Antibody Fv variants against a Sphingomonadaceae anti-sigma factor antagonist

The surface covered by the binder was a patch of helices and connecting loops on an anti-sigma factor antagonist from Sphingomonadaceae. It offered a cluster of isoleucines, with a glutamate, a tyrosine, an arginine and a lysine nearby. The binder was an antibody Fv. All complexes here were modelled, and all binding outcomes are predictions rather than measurements.

Target sequence: MDWTVEQRGSALVGRPVGRVDEGTWEAFGARLTEAVGTAAADGRKLIVDFSALDYMSSRGLRAITLARRAADDQGVTIVLAAPNDIMREILAISRYDKIFTVADNVEAAL

Starting design: VH: QITLKESGPTLVKPTQTLTLTCTVSGFSLTDEAVHWIRQPPGKALEWLGVILRKGDVLYNAAFMSRLTITKDNSKNQVVLTMNNMDPVDTATYYCARFLLRILTIDYWGQGTLVTVSS VL: DIQMTQSPSSLSASVGDRVTITCKASQDISTVLAWYQQKPGKAPKLLIYDASNRFTGVPDRFSGSGYGTDFTFTISSLQPEDIATYFCQQRLGLTVTFGQGTKLEIK

Here is the predicted structure of the unmutated complex.
Amino acid sequence: MDWTVEQRGSALVGRPVGRVDEGTWEAFGARLTEAVGTAAADGRKLIVDFSALDYMSSRGLRAITLARRAADDQGVTIVLAAPNDIMREILAISRYDKIFTVADNVEAAL
Amino acid sequence: QITLKESGPTLVKPTQTLTLTCTVSGFSLTDEAVHWIRQPPGKALEWLGVILRKGDVLYNAAFMSRLTITKDNSKNQVVLTMNNMDPVDTATYYCARFLLRILTIDYWGQGTLVTVSS
Amino acid sequence: DIQMTQSPSSLSASVGDRVTITCKASQDISTVLAWYQQKPGKAPKLLIYDASNRFTGVPDRFSGSGYGTDFTFTISSLQPEDIATYFCQQRLGLTVTFGQGTKLEIK
Repeated sequence: MDWTVEQRGSALVGRPVGRVDEGTWEAFGARLTEAVGTAAADGRKLIVDFSALDYMSSRGLRAITLARRAADDQGVTIVLAAPNDIMREILAISRYDKIFTVADNVEAAL
Repeated sequence: QITLKESGPTLVKPTQTLTLTCTVSGFSLTDEAVHWIRQPPGKALEWLGVILRKGDVLYNAAFMSRLTITKDNSKNQVVLTMNNMDPVDTATYYCARFLLRILTIDYWGQGTLVTVSS
Repeated sequence: DIQMTQSPSSLSASVGDRVTITCKASQDISTVLAWYQQKPGKAPKLLIYDASNRFTGVPDRFSGSGYGTDFTFTISSLQPEDIATYFCQQRLGLTVTFGQGTKLEIK
């Protein structure tokens, strides 16, 4: 799992690449927490761009939930963007639509 | 109308591999996800995993080292394979439909009791 | 993981009684909770989804409520055919867990 970060206007965009699974979920969580801190320091929202993400396990979803708690504590809004069809099904089955804003693409999340 | 039916062996010896087939009718496996769930005698239900419309699988972490779920959309079949069976794995095994329109498990198969004993 | 504590474990009531069963989640699950009825030797049947929505064909006497960690299932007037085990299920975050069940009997 690779991870990239870019600034786009009033947002910080974090992009995981590949899969978040048993071997990568801790690294993913660490990257999210770091990005939340950066967004907080800059007064930005955090967009997590799923366009290059193929799959996420339940532990990866837990990592996102923990990052949201950190973001709430620091006044950072997290938006999930550009899920593929597999990720859309995972978000629906997990009901993370109840606790996250999900945008069709990064542009809609800005 | 909507049916799911589990089939496979009812008796398995310790260390053997269990294979169960869920045959579905009244819906397409390309439209809805399917869960596998088991119930040990006299105990609570345990979730095993779910196979998604596109074929990706999410497993219960407690079982994922021993568990494989696959499907064949054209045959309307979902297959559970569980390695290294132990007497504690004795349970009734169910497959169940996850209906995306209401985001809930709505219909269950009748279940099949699998006994693991020497 | 999210644990579900269901109470009581068994209950005996008369026809016409109001019956109440509770589930408590170890963490906030919003409304992502379902109630199932399971008769001996039969598959579970969905009664209530999203804490309070009655599934198609489920009689009015069955209802659910709750949010967060505390959930209640009610049978407003118990009928003889309601003899079964009832259990809750949560599935927020794919960690699908079930209550231990409440065995309901008619006196």

Binder residues carry H: for the heavy chain or L: for the light chain, and target residues have no prefix. Numbering is sequential along each chain and follows no antibody scheme. Each mutant was made from, and compared with, the best design so far, called the incumbent.

Judged against the starting design, the L:G93->N mutant's predicted hold on the target was far looser. The glycine, in CDR-L3, had made a backbone-to-backbone hydrogen bond with S94. With asparagine the binder could not be placed reliably, which suggested that this close approach left little room for a side chain, or needed glycine's backbone freedom.

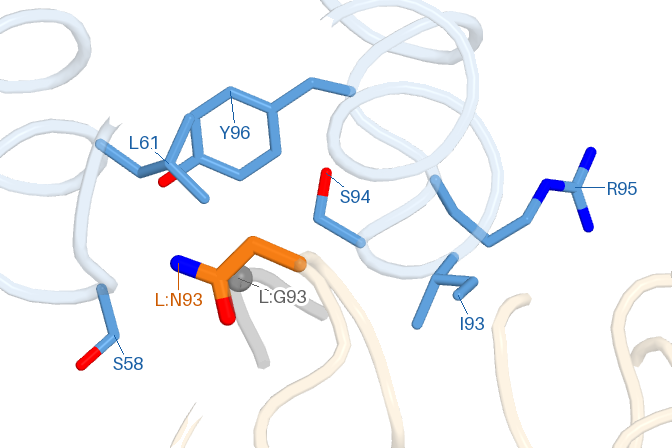
L:G93->N laid onto the earlier design's pose near S94 and Y96, with the old side chain gray, the new one orange and target residues blue. Only one of the repeated predictions is pictured each time, with dashes for its possible hydrogen bonds; a bond that most other predictions lack is treated as absent in the text.

The edit H:L103->Y, in CDR-H3, loosened the modelled hold. Tyrosine lay against A92 and R95 just as leucine had, but L:D50 switched its salt bridge from R95 to K98. The larger ring may have disturbed the arginine's position between the two chains.

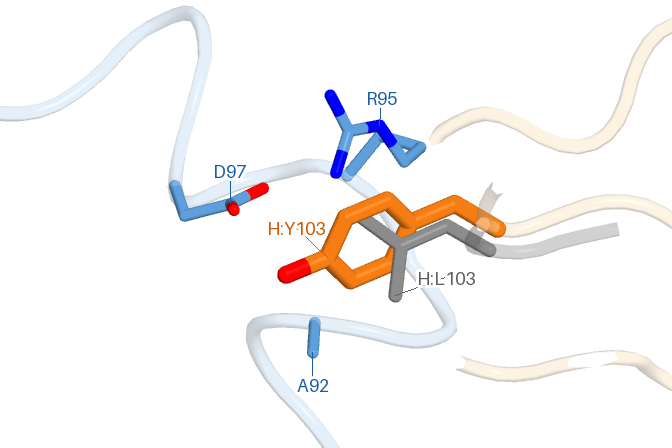
H:L103->Y with A92, R95 and D97.

L:L92->H was evaluated for its effect on binding, and the prediction was strongly unfavorable. This CDR-L3 leucine had rested against R95, and the mutant gave no trustworthy pose. Leucine probably suited the carbon stretch of the arginine side chain better than a polar ring did.

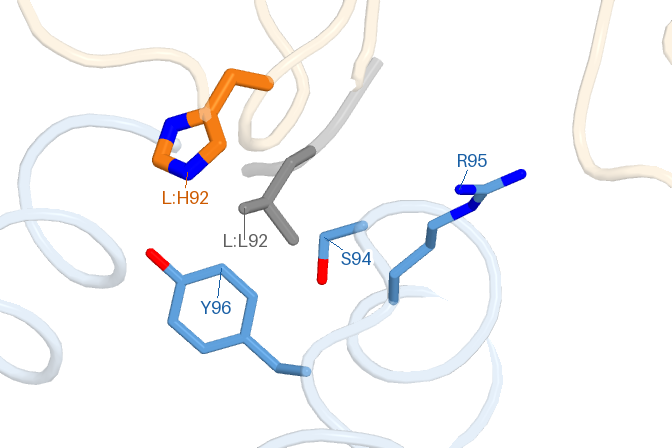
L:L92->H with S94, R95 and Y96.

Against the incumbent, the H:A33->I mutant's computed hold was neither firmer nor looser, and the edit was not kept. The CDR-H1 alanine had only grazed E89 and I93. Isoleucine packed against I93, and H:M64 reached R59, but contacts were lost between H:L52 and E89, H:K54 and I86, and H:L103 and A92. Gains and losses seemed to cancel.

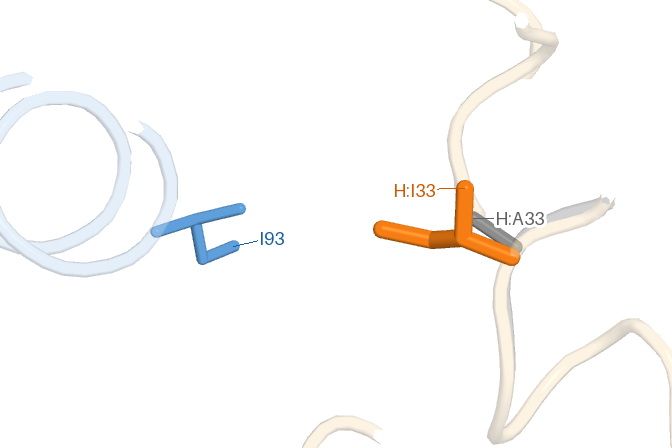
H:A33->I beside I93, with the old binder laid onto the new pose.

The edit L:G93->L made the predicted hold much looser. Where glycine had bonded to the S94 backbone, leucine left the binding mode uncertain. A nonpolar side chain thus fared as poorly as asparagine, pointing to size or backbone shape more than polarity.

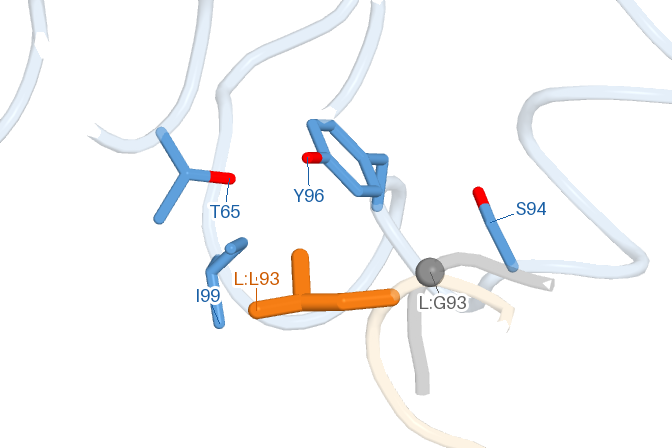
L:G93->L with T65, S94, Y96 and I99.

For L:S30->N, the computed call on binding was favorable, and this mutant became the incumbent. Serine, in CDR-L1, had scarcely reached K98, whereas asparagine lay against it. The longer side chain plausibly added contact while staying polar enough to sit beside a lysine. H:K54 lost its contact with I86, apparently at an affordable cost.

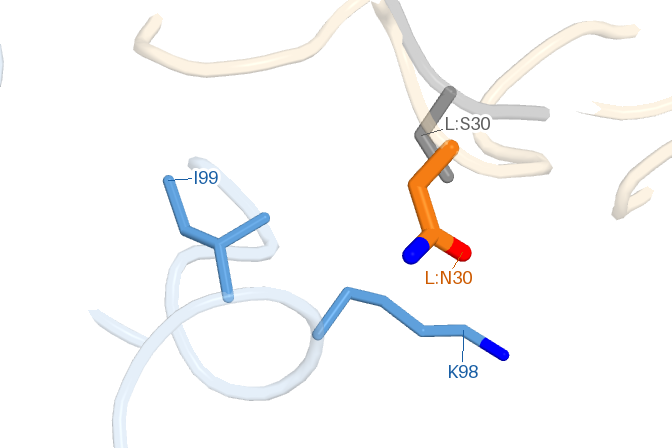
L:S30->N with K98 and I99.

Compared with the new incumbent, the L:G93->H mutant was predicted to hold the target far more loosely. Histidine kept the backbone bond to S94 and added both hydrogen bonds and packing with T65 and Y96. These contacts did not explain the result, though strain from fitting a ring at the glycine position was one possibility.

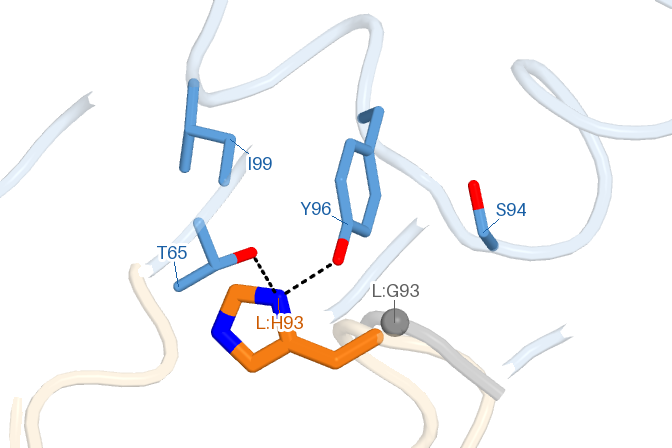
L:G93->H with T65, S94, Y96 and I99.

With H:L52->K, the modelled hold became far looser. The CDR-H2 leucine had covered E89, I90 and I93 along a target helix, and no dependable pose emerged with lysine. Although lysine could in principle pair with E89, placing its charge against two isoleucines was probably too costly.

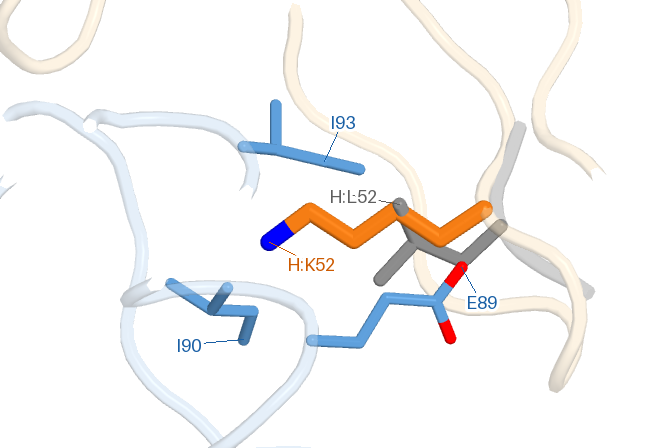
H:L52->K laid onto the earlier design's pose, with E89, I90 and I93.

The predicted effect of L:D50->E on binding was strongly unfavorable. The aspartate, in CDR-L2, had formed a salt bridge with R95, and the glutamate mutant could not be positioned with confidence. Since the charge was unchanged, the extra methylene was the likely problem, implying a bridge with little tolerance in its geometry.

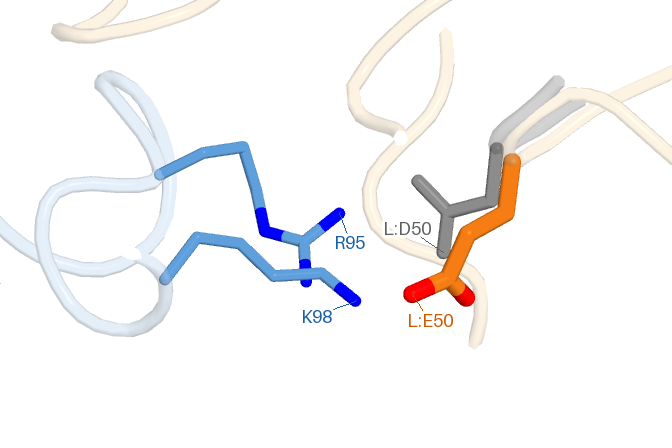
L:D50->E laid onto the earlier design's pose, with R95 and K98.

Relative to the incumbent, the L:D50->F mutant's expected hold was much looser. Phenylalanine removed the charge that had paired with R95, and the complex had no reliable arrangement. An aromatic ring can stack on arginine, but here it appeared to be no substitute for a short acid.

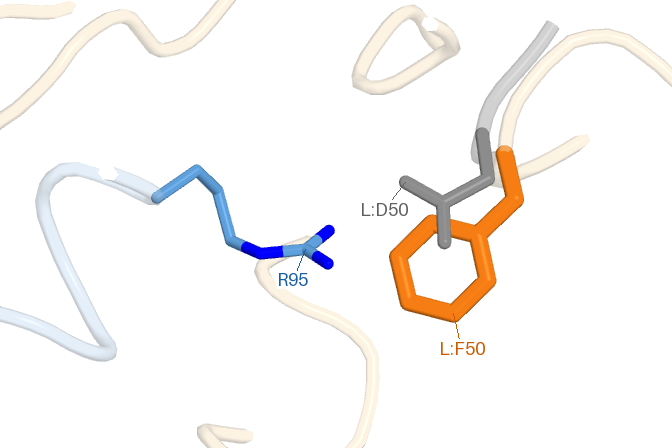
L:D50->F laid onto the earlier design's pose, with R95.

The edit L:T31->F, in CDR-L1, greatly loosened the computed hold. Threonine's hydrogen bond to K98 gave way to simple packing, and L:N30 lost touch with that lysine. Across the interface, H:L52 came off I90 and I93, while H:L100 moved onto I93. The bulky ring seemed both to remove a polar partner for K98 and to shift the whole binder.

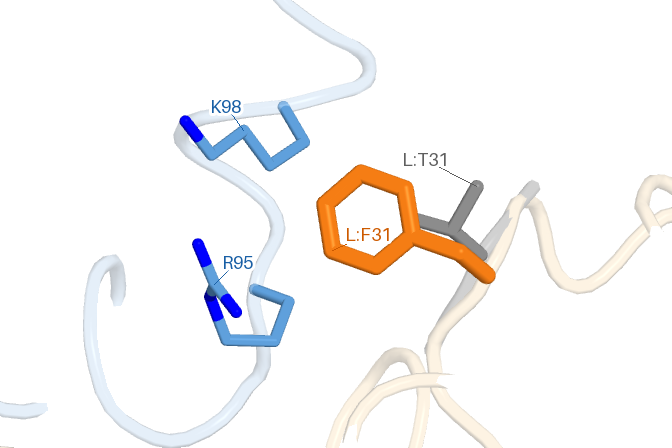
L:T31->F with R95 and K98.

H:L100->S was assessed for binding, and the modelled call was strongly unfavorable. This CDR-H3 leucine had only brushed E89 and I93, and serine made no lasting contact with the target. So small a change in contacts hardly accounted for the loss. The leucine may have supported the loop or helped shield the nonpolar patch from water.

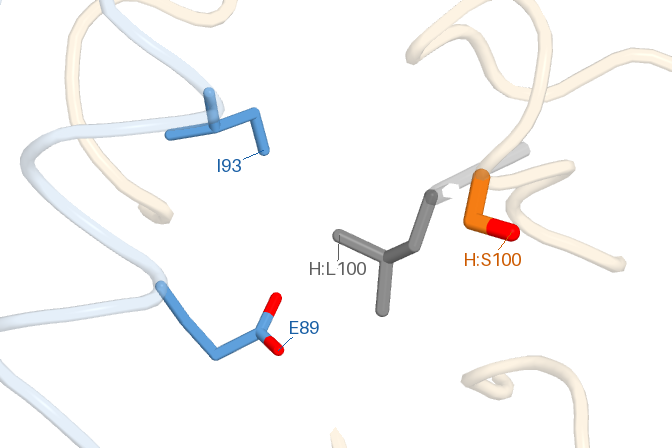
H:L100->S with E89 and I93.

Judged against the incumbent, the L:L94->G mutant's predicted hold was firmer, and the edit was carried forward with L:S30->N. The CDR-L3 leucine had packed against L61, I93 and S94. Glycine gave up that packing and made a backbone hydrogen bond to S58, while the framework residue H:A61 met R59 and H:D56 left I86. Removing the side chain may have let the loop settle more comfortably on the target.

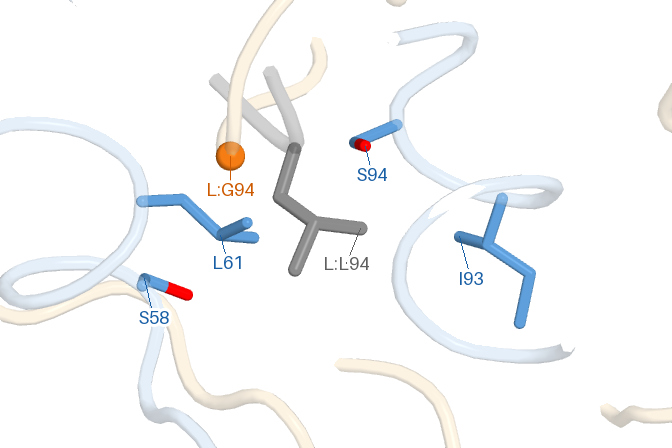
L:L94->G with S58, L61, I93 and S94.

The edit L:G93->L, now made next to L:G94, loosened the modelled hold. Leucine retained the backbone bond to S94 and touched T65, Y96 and I99, but the bond from L:G94 to S58 disappeared. The penalty was milder than for the same edit earlier, perhaps because the neighboring glycine let the loop absorb some of the bulk.

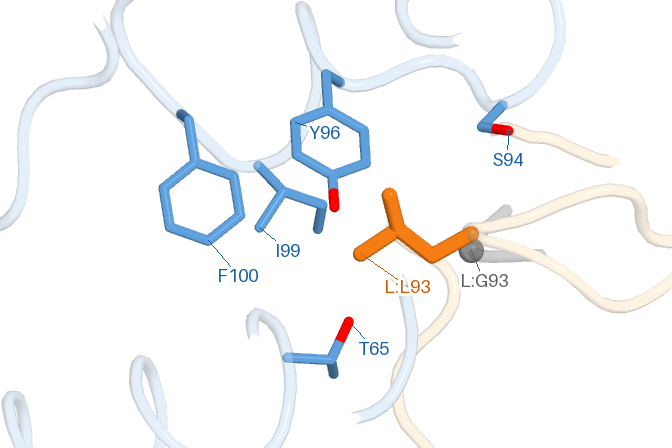
L:G93->L with T65, S94, Y96, I99 and F100.

For H:L58->E, in CDR-H2, the binding prediction was strongly unfavorable. Leucine had lain against Y55, S57 and I90. Glutamate kept the S57 contact and hydrogen-bonded to Y55 and S58, but no longer touched I90. H:L52 also lost E89 and I90, and H:R53 lost its backbone bond to E89, although H:L100 and H:L103 gained contact with I93. The new polar bonds apparently could not repay the cost of burying a charge and drawing CDR-H2 away from the helix.

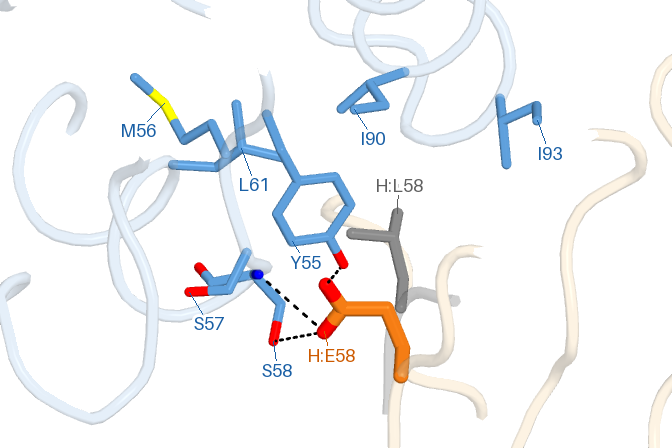
H:L58->E with Y55, S57, S58 and I90.

Set against the incumbent, the H:L52->N mutant's computed hold was far looser. Leucine had spanned E89, I90 and I93, and asparagine yielded no credible pose. With a neutral polar residue faring as badly as lysine, the position appeared to need a nonpolar surface facing the isoleucines.

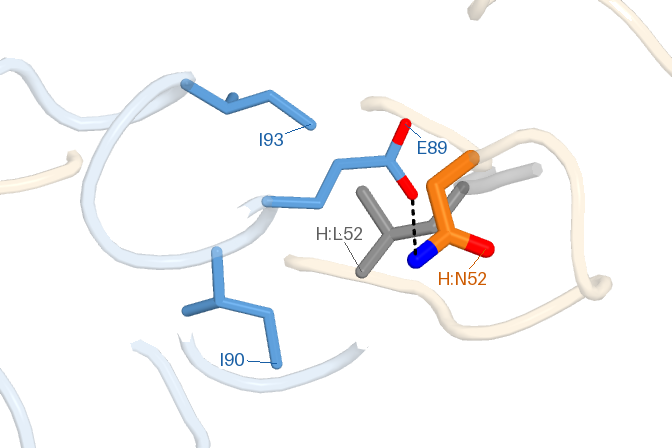
H:L52->N with E89, I90 and I93.

The edit L:R91->Q tightened the predicted hold and was kept. In the incumbent, this CDR-L3 arginine had put its positive charge close to that of R95. Glutamine instead packed against R95 and hydrogen-bonded to the I93 backbone, while the bond from L:G94 to S58 was lost. Arginine had made the same two contacts in the starting design, so relief of charge repulsion was the likeliest source of the gain.

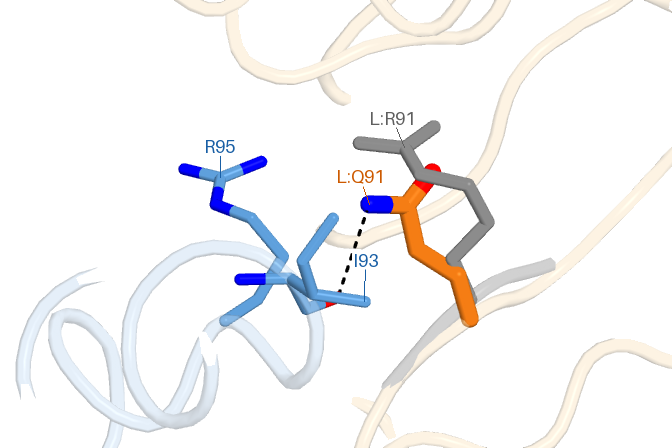
L:R91->Q with I93 and R95.

The best design overall was L:S30->N + L:L94->G + L:R91->Q. Its predicted binding ranked far above that of the start, and its interface was modelled with confidence.

Final design: VH: QITLKESGPTLVKPTQTLTLTCTVSGFSLTDEAVHWIRQPPGKALEWLGVILRKGDVLYNAAFMSRLTITKDNSKNQVVLTMNNMDPVDTATYYCARFLLRILTIDYWGQGTLVTVSS VL: DIQMTQSPSSLSASVGDRVTITCKASQDINTVLAWYQQKPGKAPKLLIYDASNRFTGVPDRFSGSGYGTDFTFTISSLQPEDIATYFCQQQLGGTVTFGQGTKLEIK

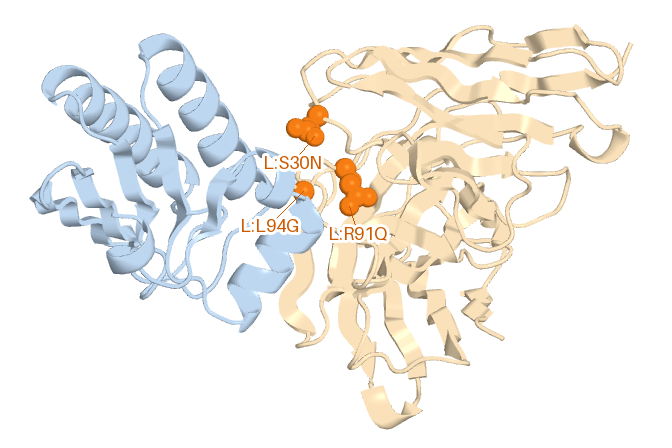
The whole final complex, with the target pale blue, the binder pale orange and the side chains that differ from the start as orange spheres.

On the heavy-chain side, the predictions favored nonpolar cover for I90 and I93. H:L52 and H:L58 supplied it, joined in the final model by H:V50 and H:F98, while H:R53 paired with E89. Leucine was also preferred to serine at H:100, despite its slight contact, and to tyrosine at H:103, beside A92 and R95.

On the light-chain side, they favored surrounding R95 with a short acid at L:50, a neutral amide at L:91 and a leucine at L:92. K98 was best met by compact polar residues, asparagine at L:30 and threonine at L:31. Glycine was preferred at L:93, where the backbone bonded to S94, and at the adjacent L:94. The things to avoid were polar or charged replacements for the leucines facing the isoleucines, a positive charge beside R95, a longer or aromatic residue at L:50, a bulky ring at L:31, and side chains at L:93, even those that added contacts.